The starting design was a nanobody that sat with all three of its CDR loops against a bacterial SnoaL-like domain-containing protein.

The target sequence was: MTPQQLTQAQLDAYNRHDINAFMDNYAEDVLVRLFPSNQVLFSNSADMATYYAKNRFNLPNLHAQLVERLVQGNIVIDKELVTGLGSEPVSVIAMYEVVGTKIKNVWFIQ

The nanobody began as: QVQLVESGGGLVQPGRSLRLSCAASGYTFSDLYKAWYRQAPGKQRELVASIFFGNNTFYADSVKGRFTISRDNGKNTVYLQMNSLKPEDTAVYYCNVDIMVYWGQGTQVTVSS

Modelled complex:
């Protein structure tokens, strides 16, 4: 899979609320951080899976609309509009770094 | 829906302390990301401190060593203990729950002699 195909696969799984298909796209040792603070949110796929199953995929109307995607080599940057999460749509920008066949690093832009 | 109410702001002299509270109503897991942001007039909102599951904490350099974030899951409340306050800490402080999703209305902190 290309970096953009891998990133699309996790987005499609997110929108199906499919935790196993979602996590299949991530390295076991994925590192998820905020930018620019660089605060670590998850340092492994198990903790990430627990969080998303419990706090995202439990939401029946959760949907992330891809607004714009940028690709440079193994880096993908997605701008999303997420609905069904809070009372108002949430704007999200995420940067993904693909290493080998998996997403190894994620940054959510603050 | 999660609703957030901040309290504990006020006017204090430099070097004094304040404790901010943010009480959440509705569904809140102990795992959810909880943060304090602040915004001074004419400035962008900035992250001050946060706490995530496993007591994973973060502090902005400008407050490290002076501020402490904590939580009481039994009360669905997150706290910001602010010690050694400086005029530069003057801002409206906002509670955030669930990584940029839920926001309180803010509480004013003014540090002035």
């Amino acid at each position: 899979m290309t970096p953009q195909q891998l990133t699309q696969a996790q987005l499609d799984a997110y929108n199906r609320h499919d935790i196993n298909a979602f996590m299949d796209n991530y390295a076991e040792d994925v590192l998820v951080r905020l930018f620019p603070s660089n605060q670590v949110l998850f340092s492994n796929s198990a903790d990430m899976a627990t969080y998303y199953a419990k706090n995202r995929f439990n939401l029946p109307n959760l949907h992330a609309q891809l607004v714009e995607r940028l690709v440079q080599g193994n880096i993908v940057i997605d701008k999303e509009l997420v609905t069904g999460l809070g009372s108002e749509p949430v704007s999200v920008i995420a940067m993904y770094e693909v290493v080998g066949t998996k997403i190894k690093n994620v940054w959510f832009i603050q | 829906q999660v609703q957030l109410v901040e309290s504990g702001g006020g006017l204090v002299q430099p070097g004094r302390s304040l404790r901010l509270s943010c009480a959440a109503s509705g569904y809140t897991f102990s795992d959810l990301y909880k943060a304090w942001y602040r915004q001074a007039p004419g400035k962008q909102r900035e992250l001050v401190a946060s706490i995530f599951f496993g007591n994973n904490t973060f502090y902005a350099d400008s407050v490290k060593g002076r501020f402490t974030i904590s939580r009481d899951n039994g009360k669905n409340t997150v706290y910001l203990q602010m010690n050694s306050l400086k005029p530069e800490d003057t801002a409206v402080y906002y509670c955030n729950v669930d990584i940029m999703v839920y926001w309180g209305q803010g509480t004013q902190v003014t540090v002035s002699s």

Every structure here was predicted, and every verdict on binding was computed from those models rather than measured. Residues are numbered sequentially along each chain, without an antibody numbering scheme.

In CDR1, Asp31 formed a salt bridge with target Lys54, Leu32 lay against target Tyr51 and Asn55, and Tyr33 touched target Gln39 and Leu41, hydrogen bonding to the former. CDR2 spread Phe52, Phe53 and Phe58 over the target's surface between Ser37 and Tyr51. In CDR3, Asp98 paired with target Arg56, while residues 99 to 102 reached target Leu41, Gln110, Leu85 and Gly86. This was the first baseline, the running best design from which each mutant was made.

The first mutation, p.Phe58Tyr, was predicted to be tolerated. Either ring rested on target Ser37 and Gln39, and the added hydroxyl brought no evident benefit. Like any mutation that made no difference, it was left behind.

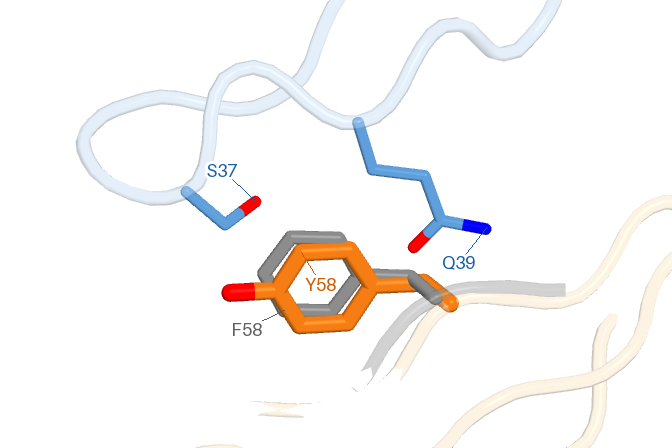
The p.Phe58Tyr site beside target Ser37 and Gln39, with the old side chain gray, the new one orange and target residues blue. The close-ups each come from a single predicted structure, whose polar contacts are dashed; a bond that most other predictions lack is treated as absent in the text.

Together, p.Phe29Tyr, p.Ser50Asp and p.Phe52Tyr were predicted to be damaging. Tyr29 reached target Asn55, and Asp50 kept serine's hydrogen bond to target Gln39. Tyr52 bonded to the backbone of target Leu41 but left target Phe42 and Tyr51. The binder also lost its Asp31 salt bridge and Tyr33 hydrogen bond, though no single mutation could be blamed.

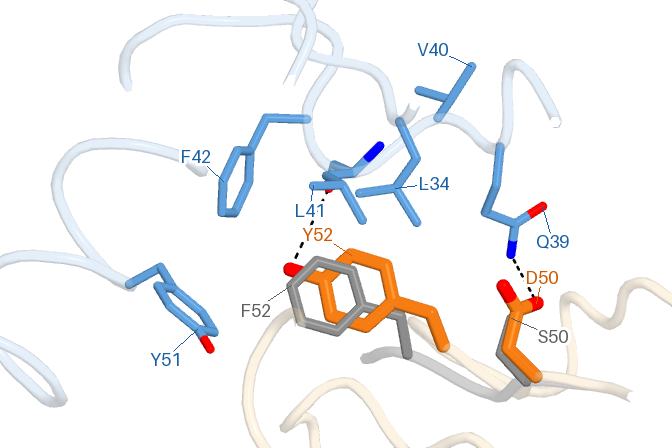
Mutations p.Phe52Tyr and p.Ser50Asp among target Gln39, Leu41, Phe42 and Tyr51.

For p.Tyr33Phe, the prediction was that the change was tolerated. Removing the hydroxyl removed the hydrogen bond to target Gln39, but the ring still covered target Gln39 and Leu41, suggesting that this bond was dispensable.

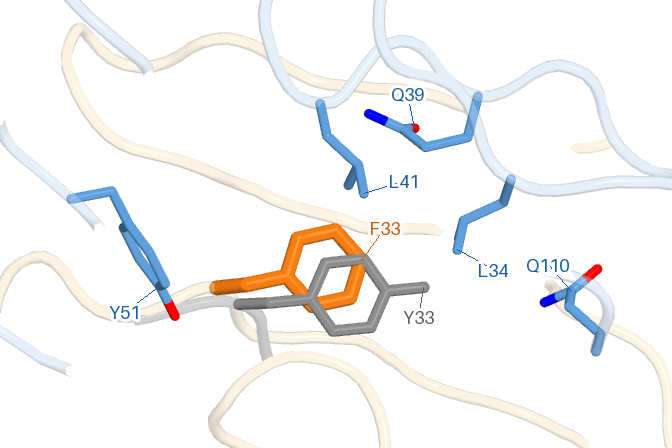
The p.Tyr33Phe site with target Leu34, Gln39, Leu41, Tyr51 and Gln110.

The p.Phe52Ile mutant was predicted to be tolerated as well. Isoleucine gave up target Leu41 while retaining target Phe42 and Tyr51, and binder Tyr33 gained contact with that same tyrosine. Position 52 apparently did not require a ring.

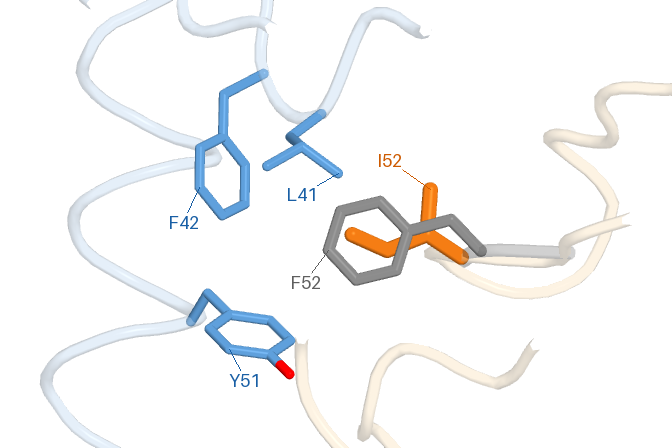
Mutation p.Phe52Ile facing target Leu41, Phe42 and Tyr51.

Next came p.Phe58Leu, predicted to be damaging. Leucine stayed against target Gln39 but lost target Ser37. Being hydrophobic seemed insufficient here, perhaps because a flat ring spans this loop more readily than a branched side chain.

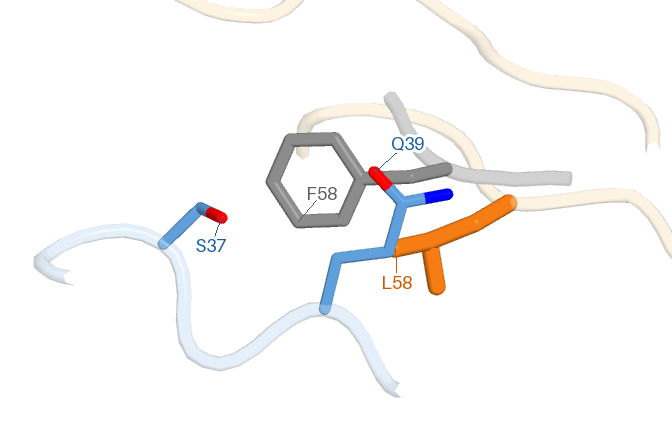
Mutation p.Phe58Leu beside target Ser37 and Gln39.

The combination of p.Leu32Ile, p.Ser50Asp and p.Asn56Asp was predicted to be damaging. Ile32 only grazed target Tyr51 and Asn55, Asp56 found no stable partner, and binder positions 50 and 33 both lost their hydrogen bonds to target Gln39. Acidic groups are costly to withdraw from water, which may have contributed, but the three effects could not be separated.

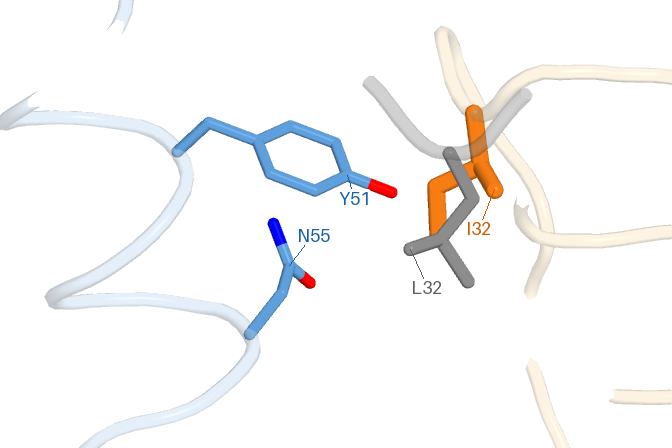
Mutation p.Leu32Ile beside target Tyr51 and Asn55.

The mutation p.Tyr33Thr was predicted to be severely damaging. Tyrosine had lain across target Gln39 and Leu41, whereas with threonine the nanobody could not be placed reliably at all. Since phenylalanine had sufficed, the missing ring was the likely cause.

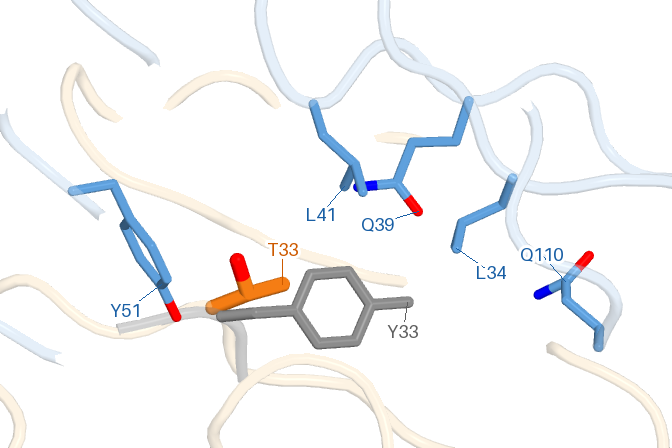
The p.Tyr33Thr site with target Leu34, Gln39, Leu41, Tyr51 and Gln110.

A mutant carrying p.Phe53Leu, p.Phe58His and p.Asp98Arg was predicted to be tolerated, leaving the baseline unchanged. Position 53 moved from target Phe42 and Asp47 to target Tyr51, and the His58 ring preserved both of phenylalanine's contacts. Arg98 replaced the salt bridge with a like charge near target Arg56, but bonded to the backbone of target Asn55 and touched target Leu85. Binder Asn56 also gained hydrogen bonds to target Gln39, so gains and losses may have cancelled.

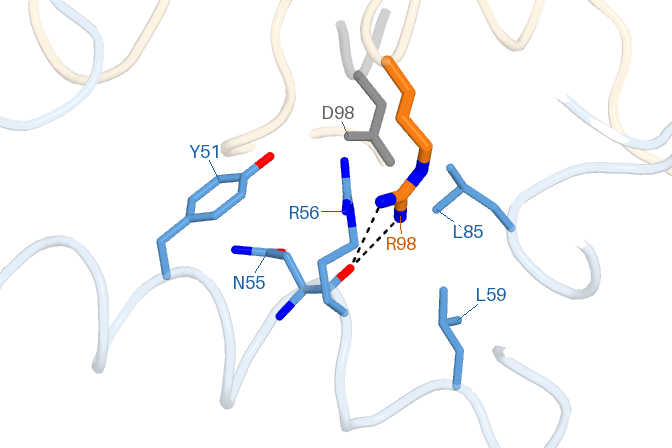
Mutation p.Asp98Arg among target Tyr51, Asn55, Arg56 and Leu85.

On its own, p.Asp31Asn was predicted to be tolerated. The neutral amide lost the salt bridge to target Lys54 and merely brushed target Tyr51, implying that this charge pair contributed little.

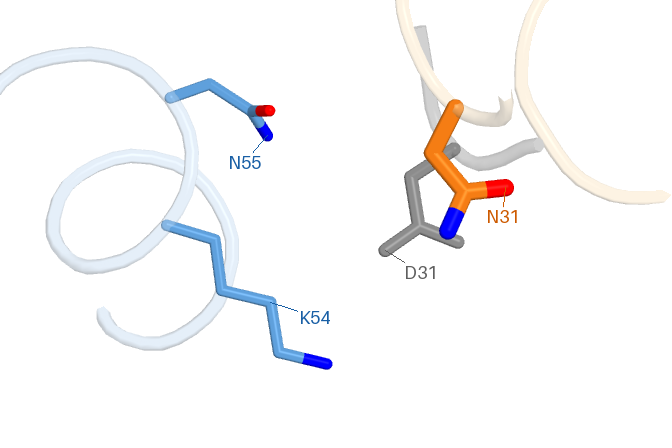
Mutation p.Asp31Asn near target Lys54 and Asn55.

With p.Phe58Glu, the predicted effect was damaging. Glutamate, like leucine, held target Gln39 and let go of target Ser37. Two chemically different side chains had lost the same contact, strengthening the case for a ring.

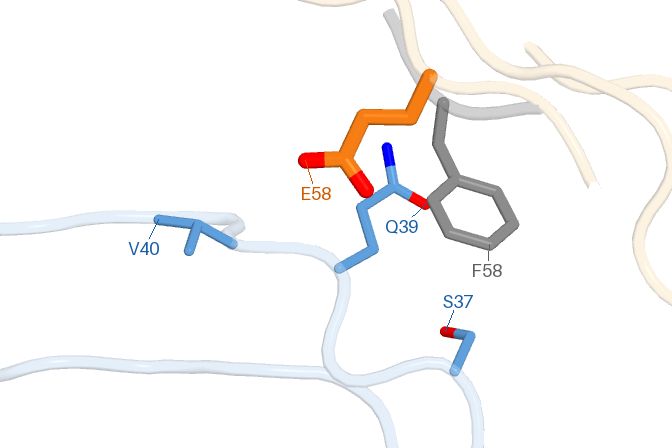
Mutation p.Phe58Glu beside target Ser37, Gln39 and Val40.

The set p.Phe52Ala, p.Phe58Arg and p.Val101Thr was predicted to be damaging. The nanobody shifted on the target. Ala52 touched target Gln39 in place of the hydrophobic patch, Arg58 scarcely reached target Ser37 and Gln39, and position 101 exchanged target Leu85 for Val90. Any of the three could have driven the movement.

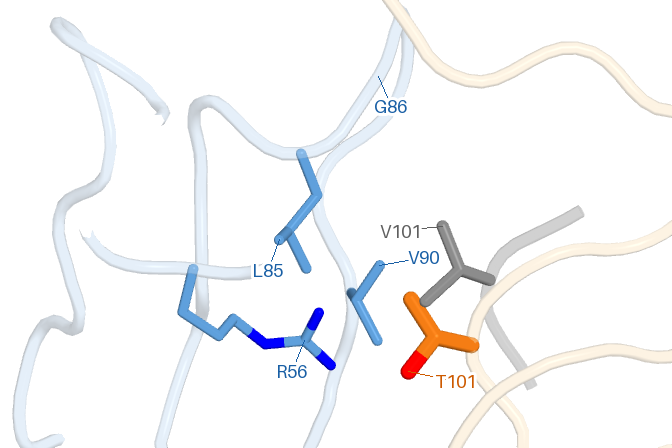
Mutation p.Val101Thr among target Arg56, Leu85, Gly86 and Val90.

Tried alone, p.Phe53Leu was predicted to be advantageous, and this mutant became the baseline. Phenylalanine had pressed against target Phe42 and Asp47, whereas leucine only skimmed the former. Binder Asn56 gained hydrogen bonds to target Gln39, binder Tyr33 switched its bond to target Gln110, and binder Asp98 lost its bond to target Tyr51. The smaller side chain may have let the loops resettle, but the contacts offered no clear explanation.

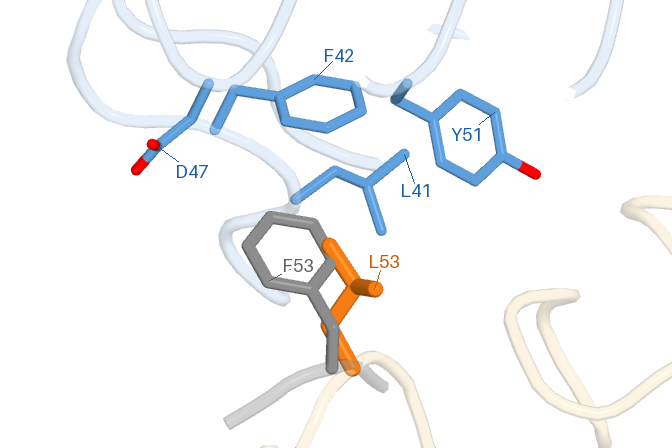
Mutation p.Phe53Leu with target Leu41, Phe42, Asp47 and Tyr51.

On that background, p.Met100Leu was predicted to be advantageous and joined Leu53 in the baseline. Methionine had by then made only glancing contact with target Val90 and Gln110, while leucine settled against target Leu34 and Gln110. Its branched, less flexible side chain probably fitted this surface better. Binder Tyr33 also returned its hydrogen bond to target Gln39.

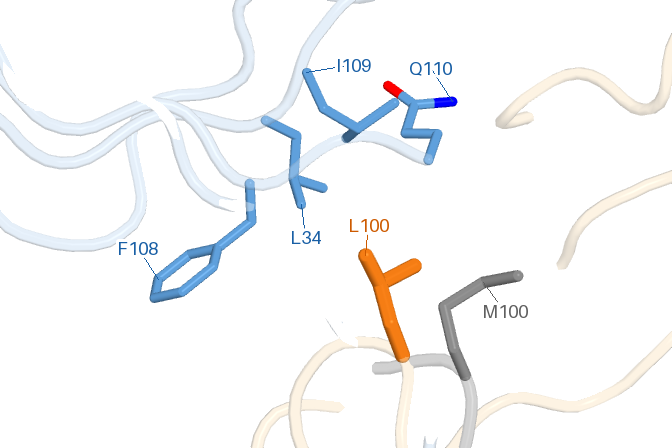
Mutation p.Met100Leu among target Leu34, Phe108, Ile109 and Gln110.

Adding p.Leu32Arg, p.Lys34Ser and p.Phe58Tyr was predicted to be severely damaging. Arg32 hydrogen bonded to target Asn55 but abandoned target Tyr51, Tyr58 lost target Ser37, and binder Ile99 came away from target Phe42. Binder position 34 had no lasting target contact before or after. Because Tyr58 had been tolerated earlier, suspicion fell on the charge at 32 or an indirect effect of Ser34, though neither was tested alone.

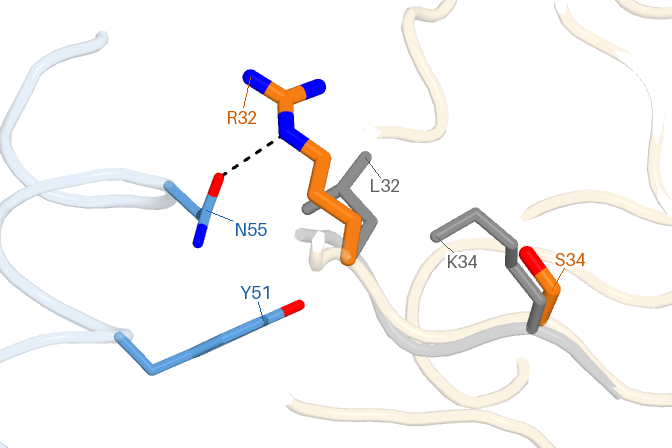
Mutations p.Leu32Arg and p.Lys34Ser with target Tyr51 and Asn55.

Adding p.Leu32Ile, p.Phe52Lys and p.Phe58Trp to the baseline was predicted to be advantageous, and all three were carried forward. Ile32 kept target Tyr51 and Asn55, and the broad Trp58 ring covered target Ser37 and Gln39. Lys52 traded hydrophobic packing for hydrogen bonds to the backbone of target Val40 and Leu41, a plausible match because exposed loop carbonyls readily accept bonds from lysine. Binder Tyr33 also gained packing against target Tyr51. The credit belonged to the combination.

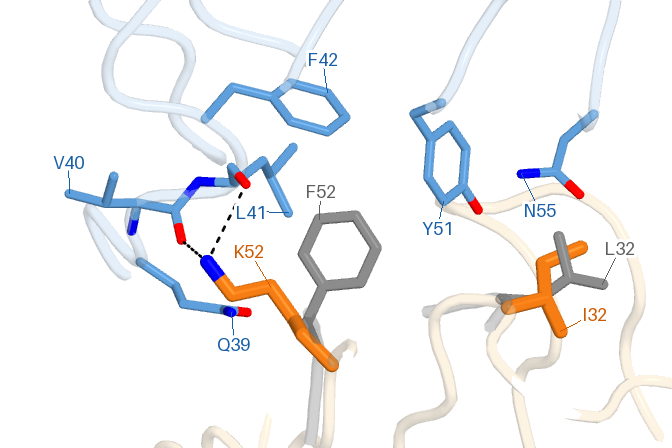
Mutations p.Phe52Lys and p.Leu32Ile with target Val40, Leu41, Tyr51 and Asn55.

From this baseline, p.Tyr33Ser was predicted to be severely damaging. Tyrosine had been touching target Gln39, Leu41 and Tyr51, and the serine mutant yielded no trustworthy pose. As with threonine, a small hydroxyl-bearing side chain seemed unable to stand in for the ring.

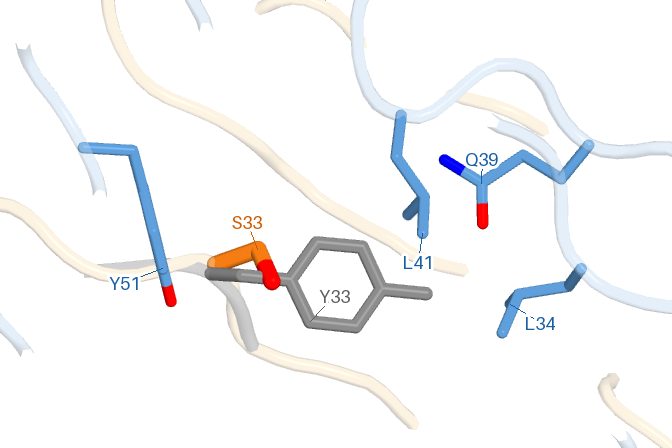
The p.Tyr33Ser mutant laid onto the earlier design's pose, with target Leu34, Gln39, Leu41 and Tyr51.

At the same position, p.Tyr33Glu was predicted to be severely damaging too. Again no dependable pose emerged, so there were no new contacts to inspect. A flexible, charged side chain was presumably a poor substitute for an aromatic face against target Leu41 and Tyr51.

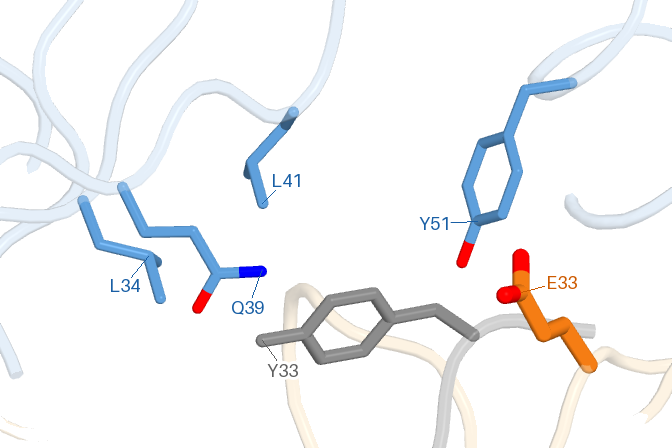
The p.Tyr33Glu site with target Leu34, Gln39, Leu41 and Tyr51.

The best design overall therefore carried p.Leu32Ile, p.Phe52Lys, p.Phe53Leu, p.Phe58Trp and p.Met100Leu. Together they were predicted to be strongly advantageous over the start, with a confidently modelled interface.

Its sequence was: QVQLVESGGGLVQPGRSLRLSCAASGYTFSDIYKAWYRQAPGKQRELVASIKLGNNTWYADSVKGRFTISRDNGKNTVYLQMNSLKPEDTAVYYCNVDILVYWGQGTQVTVSS

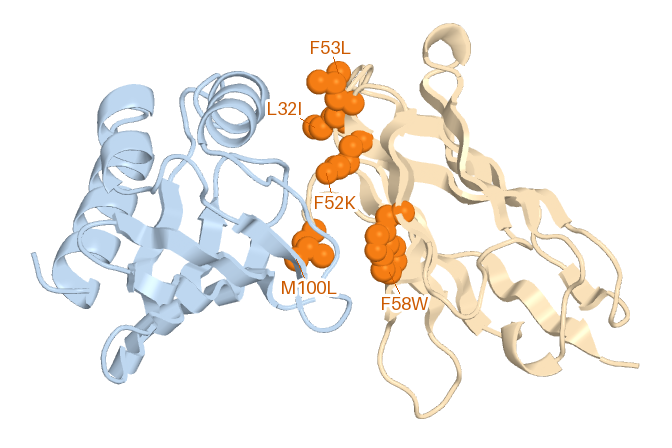
The whole final complex, with the target pale blue, the binder pale orange and side chains that differ from the start as orange spheres.

What, then, did this target want from a binder? Above all, the predictions favored aromatic rings at two binder positions: 33, against target Gln39, Leu41 and Tyr51, and 58, across target Ser37 and Gln39. They favored leucine at 100, against target Leu34 and Gln110, and leucine over phenylalanine at 53. Position 52 accepted either a sizeable hydrophobic residue or, in combination, a lysine bonding to the target's loop backbone, while an aliphatic residue at 32 appeared to suit target Tyr51 and Asn55. Around these, the best model retained binder Ser50 bonded to target Gln39, binder Asp98 paired with target Arg56, binder Ile99 on the hydrophobic patch, and binder Val101 and Tyr102 at target Leu85.

The predictions argued most strongly against small polar or acidic residues at 33, and then against losing the ring at 58. Arginine at 32, aspartate at 50 and alanine or tyrosine at 52 called for more tentative caution, having appeared only in combinations predicted to be damaging.